Side-chain swaps in a nanobody against a Parcubacteria nucleotidyltransferase domain protein

The target is a polymerase beta nucleotidyltransferase domain-containing protein from the Parcubacteria group.

Target sequence: MSKDKVKKIVCSYAAELKKSNFPFASIFWFGSTAKGLANKFSDIDVAIFSDKLRRFENSSALWMAGSNVDGRIEPHGFTVADFNDKNNPMVNEIKKTGIRIV

Starting nanobody, numbered sequentially along the chain: QVQLVESGGGLVQPGGSLRLSCAASRSISEFYSVGWYRQAPGKERESVASHLRYGTIYYADSVKGRFTISRDNAKNTVYLQMNSLKPEDTAVYYCTTHLRGGVGLSWGQGTQVTVSS

All structures and binding effects here are computed rather than measured, so they may be mistaken.

1. Q: How should S33→F, in the binder's CDR1, rank against the starting design, our first baseline? A: Below it in predicted binding. S33 only grazes target M90, while phenylalanine rests against both P89 and M90. The added contact does not explain the loss, though the ring may be too bulky here. S33 stays.

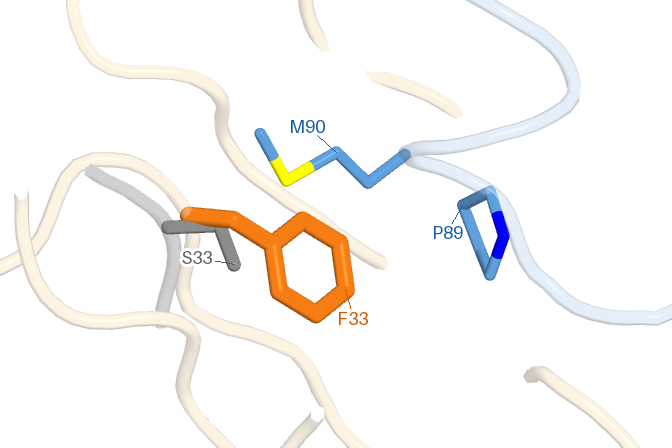
S33→F, with the old side chain in gray, the new one in orange, and target P89 and M90 in blue. Each close-up shows one of several predicted models, with close polar atoms joined by dashes; a bond that most other predictions lack is treated as absent in the text.

2. Q: Does R53→W, in CDR2, make the binder stick better? A: Yes, predicted binding improves. Arginine forms salt bridges with target D43 and E74; tryptophan trades them for contact with F30, M90, E93 and I94. Binder Y32 also gains a hydrogen bond to target D45. A broad ring probably suits this largely nonpolar patch. W53 joins the baseline.

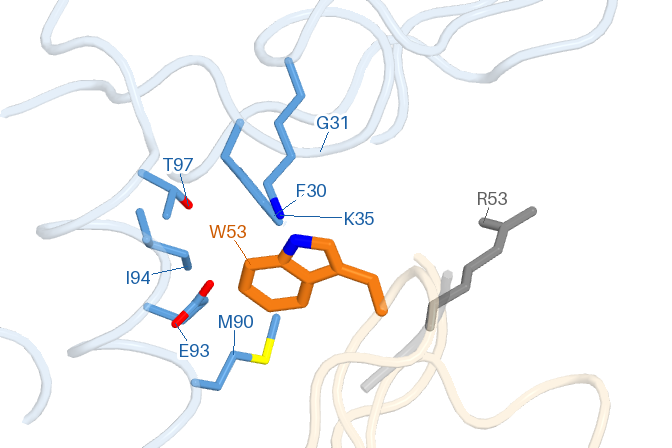
R53→W among target F30, M90, E93 and I94.

3. Q: Up, down or flat: predicted binding after W53→V? A: Sharply down. Valine merely brushes target F30 and M90 and no longer reaches E93 or I94. Binder Y32 also shifts from target F30 and D45 to E74. Valine is hydrophobic, but seems too short to cover the patch. W53 stays.

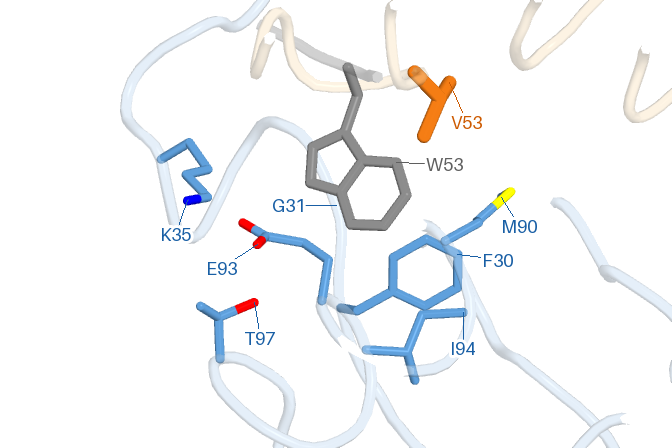
W53→V with target F30, M90, E93 and I94.

4. Q: How does Y54→R, in CDR2, compare with the baseline in expected affinity? A: It is a close match. Tyrosine lies against target G31 and S32, whereas arginine just skims L37. Binder W53 picks up the contact with target G31, which may offset the loss. The swap is not kept.

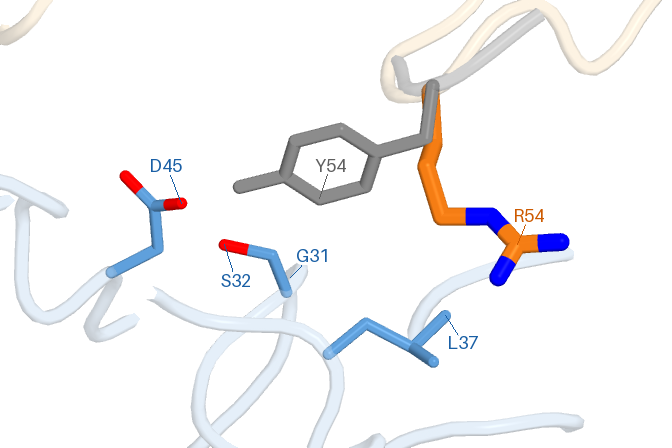
Y54→R near target G31, S32 and L37.

5. Q: Where should S33→W rank against the baseline? A: Far below it in predicted binding. Serine's glancing contact with target M90 becomes fuller contact with P89 and M90, but binder S50 loses P89, and binder L52 loses both. Together with the phenylalanine result, this suggests that large rings crowd position 33. Serine remains.

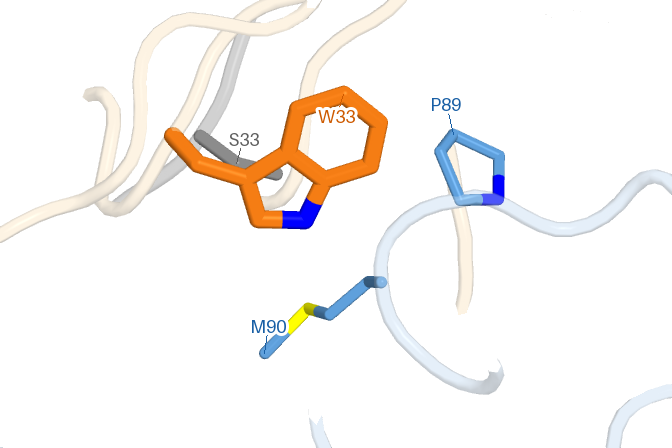
S33→W beside target P89 and M90.

6. Q: Does Y54→M give the binder a better hold on the target? A: Yes, modelled binding improves. Methionine gives up tyrosine's contact with target G31, keeps S32, and adds K35 and L37. Its flexible, nonpolar chain plausibly fits against the leucine and the lysine's hydrocarbon stem better than a rigid ring or a charged arginine does. The baseline now carries W53 and M54.

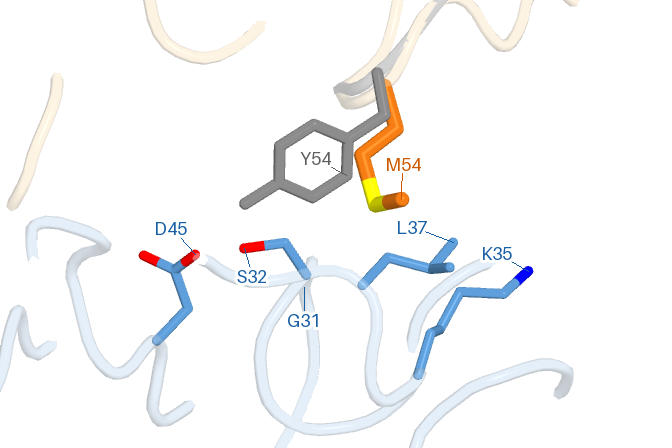
Y54→M with target S32, K35 and L37.

7. Q: Is predicted binding up, down or flat after G101→Y, in CDR3? A: Down, by a lot. The glycine backbone hydrogen-bonds to target W63 and E74. Tyrosine leans on W63, E74 and P75, but those bonds disappear. The loop may need glycine's small size or flexibility to position its backbone. G101 stays.

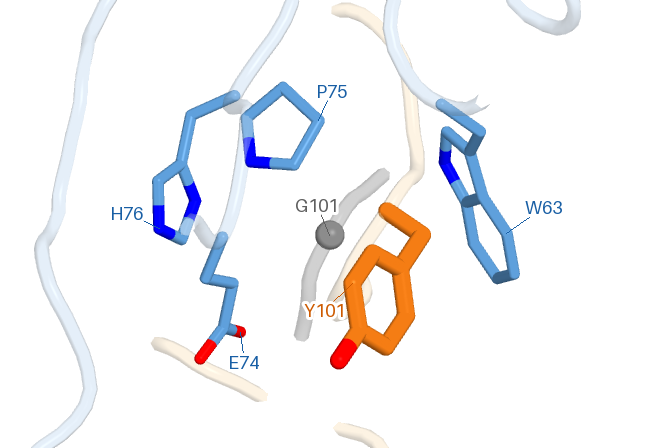
G101→Y alongside target W63, E74 and P75.

8. Q: How does the expected affinity of W53→K compare with the baseline's? A: It falls far short. Lysine makes salt bridges with target D43 and D45 in place of the ring's contacts with F30, M90, E93 and I94. Binder Y32 also loses its bond to target D45. Charge pairing appears a poor substitute for covering the nonpolar surface. W53 is retained.

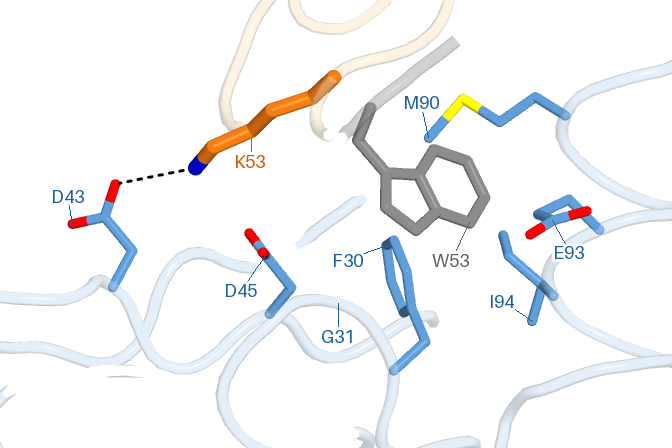
W53→K with target F30, D43, D45 and M90.

9. Q: How should W53→I rank against the baseline? A: Far below it in computed binding. Isoleucine keeps target F30 and M90 but loses E93 and I94. As with valine, binder Y32 leaves target F30 and D45 for E74. Hydrophobicity alone seems insufficient without a ring's reach and flat shape. The swap is dropped.

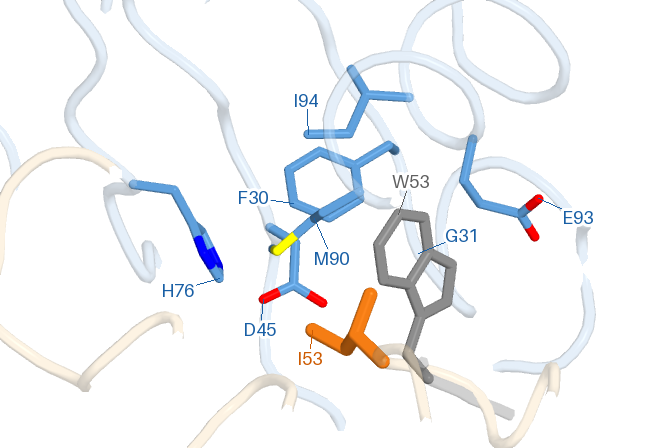
W53→I among target F30, M90, E93 and I94.

10. Q: Does W53→R, restoring the starting residue with M54 now present, make the binder stick better? A: No, predicted binding is much worse. Arginine pairs with target D43 but gives up the patch around F30 and I94, and binder Y32 loses its bond to target D45. This echoes lysine and supports the reading of trial 2. W53 stays.

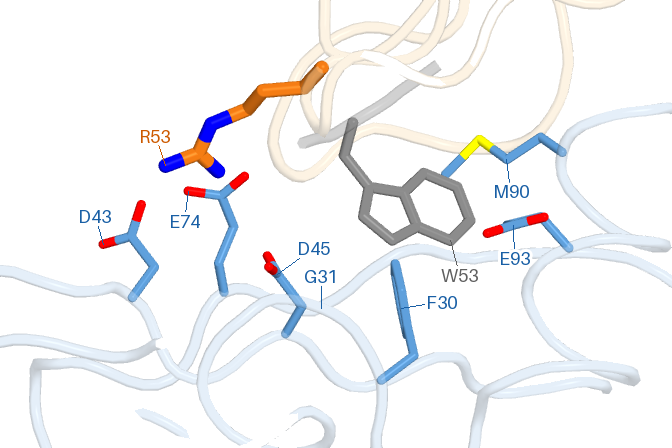
W53→R near target F30, D43, D45 and M90.

11. Q: Up, down or flat: modelled binding after H98→L, in CDR3? A: Steeply down. Histidine sits against target H76, F78 and M90 and hydrogen-bonds to H76. Leucine keeps F78 and M90 but loses H76, having no polar group to make that bond. The position probably needs a polar partner as well as a close fit. H98 remains.

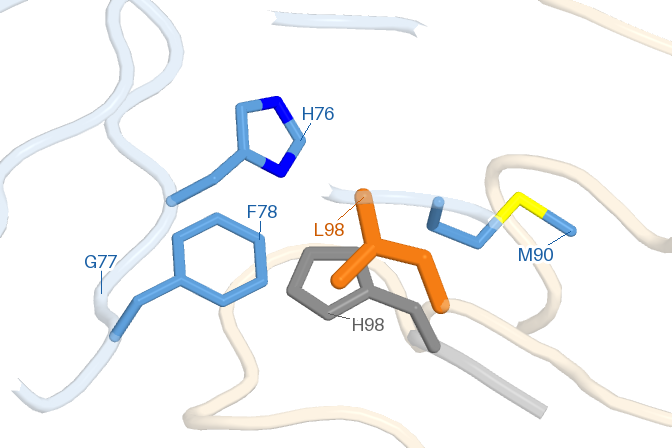
H98→L beside target H76, F78 and M90.

12. Q: How does L52→F, in CDR2, compare with the baseline in predicted affinity? A: It trails by a wide margin. Leucine nestles against target P89, M90 and E93. The phenylalanine variant cannot be placed reliably on the target, so its contacts are unknown and crowding is only a guess. L52 stays.

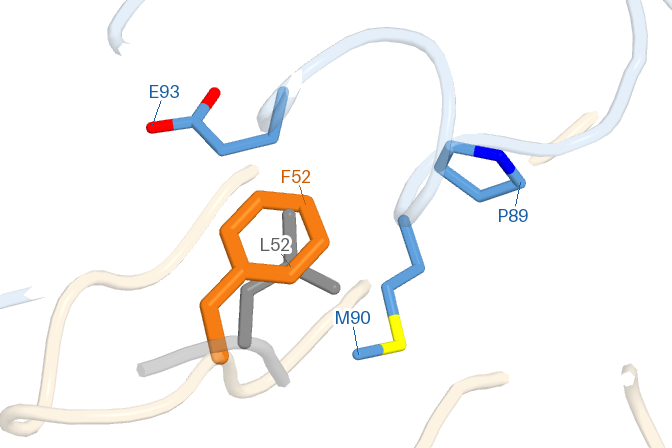
L52→F with target P89, M90 and E93.

13. Q: Where should T56→N, in CDR2, rank against the baseline? A: About level in predicted binding. Threonine makes faint contact with target E93, and asparagine forms a hydrogen bond to it. That bond may do little more than replace bonds to water. The baseline keeps T56.

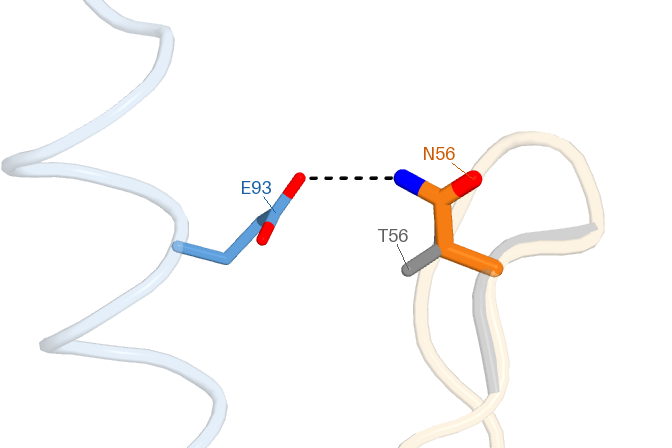
T56→N next to target E93.

14. Q: Does H98→F help the binder hold the target? A: No, predicted binding is far weaker. No dependable bound arrangement emerges, so there are no new contacts to compare. Like leucine, phenylalanine cannot supply histidine's hydrogen bond to target H76, which may account for both results. H98 is kept.

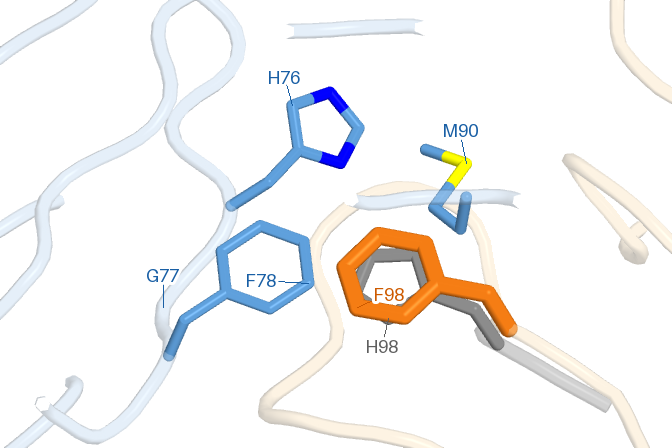
H98→F near target H76, F78 and M90.

15. Q: Is expected binding up, down or flat after W53→Y? A: Roughly flat. Tyrosine preserves the contacts with target F30, M90, E93 and I94, adds G31, and hydrogen-bonds to the I94 backbone. A large aromatic side chain seems to be what counts, and the extras bring no clear gain. The baseline keeps W53.

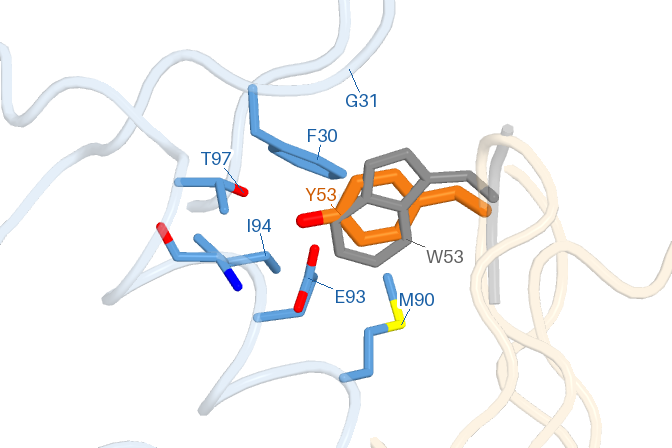
W53→Y among target F30, G31, M90, E93 and I94.

16. Q: How does V103→H, in CDR3, compare with the baseline in computed affinity? A: It falls a long way short. Valine tucks against target L53 and G77; histidine keeps G77 but exchanges L53 for F56. A larger, more polar side chain probably fits poorly beside the target's leucine. V103 stays.

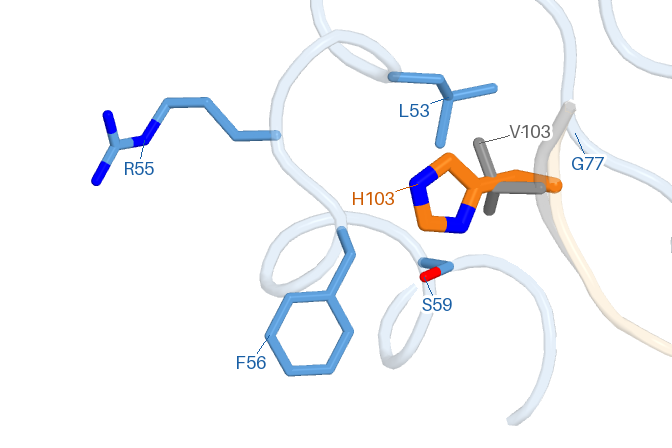
V103→H with target L53, F56 and G77.

The best design carries R53→W and Y54→M and is predicted to bind better than the starting nanobody.

Final sequence: QVQLVESGGGLVQPGGSLRLSCAASRSISEFYSVGWYRQAPGKERESVASHLWMGTIYYADSVKGRFTISRDNAKNTVYLQMNSLKPEDTAVYYCTTHLRGGVGLSWGQGTQVTVSS

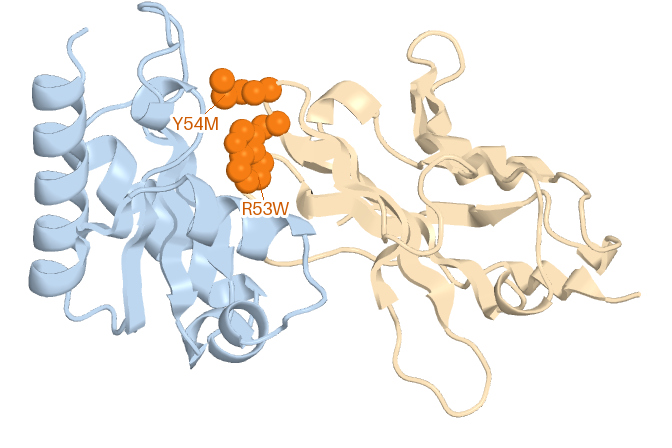
The final complex, with the target in pale blue, the binder in pale orange, and the changed side chains W53 and M54 as orange spheres.

What does this target want from a binder? In CDR2, the predictions favor a large aromatic residue at position 53, tryptophan or tyrosine, spanning target F30, M90, E93 and I94. Methionine is the best of the residues tried at 54, where it reaches target S32, K35 and L37. Around target P89 and M90, they favor keeping the binder's leucine at 52 and small serine at 33.

In CDR3, they favor histidine at 98 to hydrogen-bond with target H76, glycine at 101 for backbone bonds to target W63 and E74, and compact, nonpolar valine at 103 against target L53. The modelled interface also includes hydrogen bonds from binder Y32 to target D45, from binder Y37 to the target N87 backbone, and from the backbone of binder G102 and G104 to that of target G77. Binder R100 forms a salt bridge with target E74, and binder S47, S50 and Y58 gather around target P89. No swap tests these further positions.

The predictions argue against smaller branched or positively charged side chains at binder position 53, bulky rings at 33, 52 and 101, nonpolar replacements at 98, and histidine at 103. A new salt bridge, hydrogen bond or surface contact does not by itself improve predicted binding, so weigh each against what the swap takes away.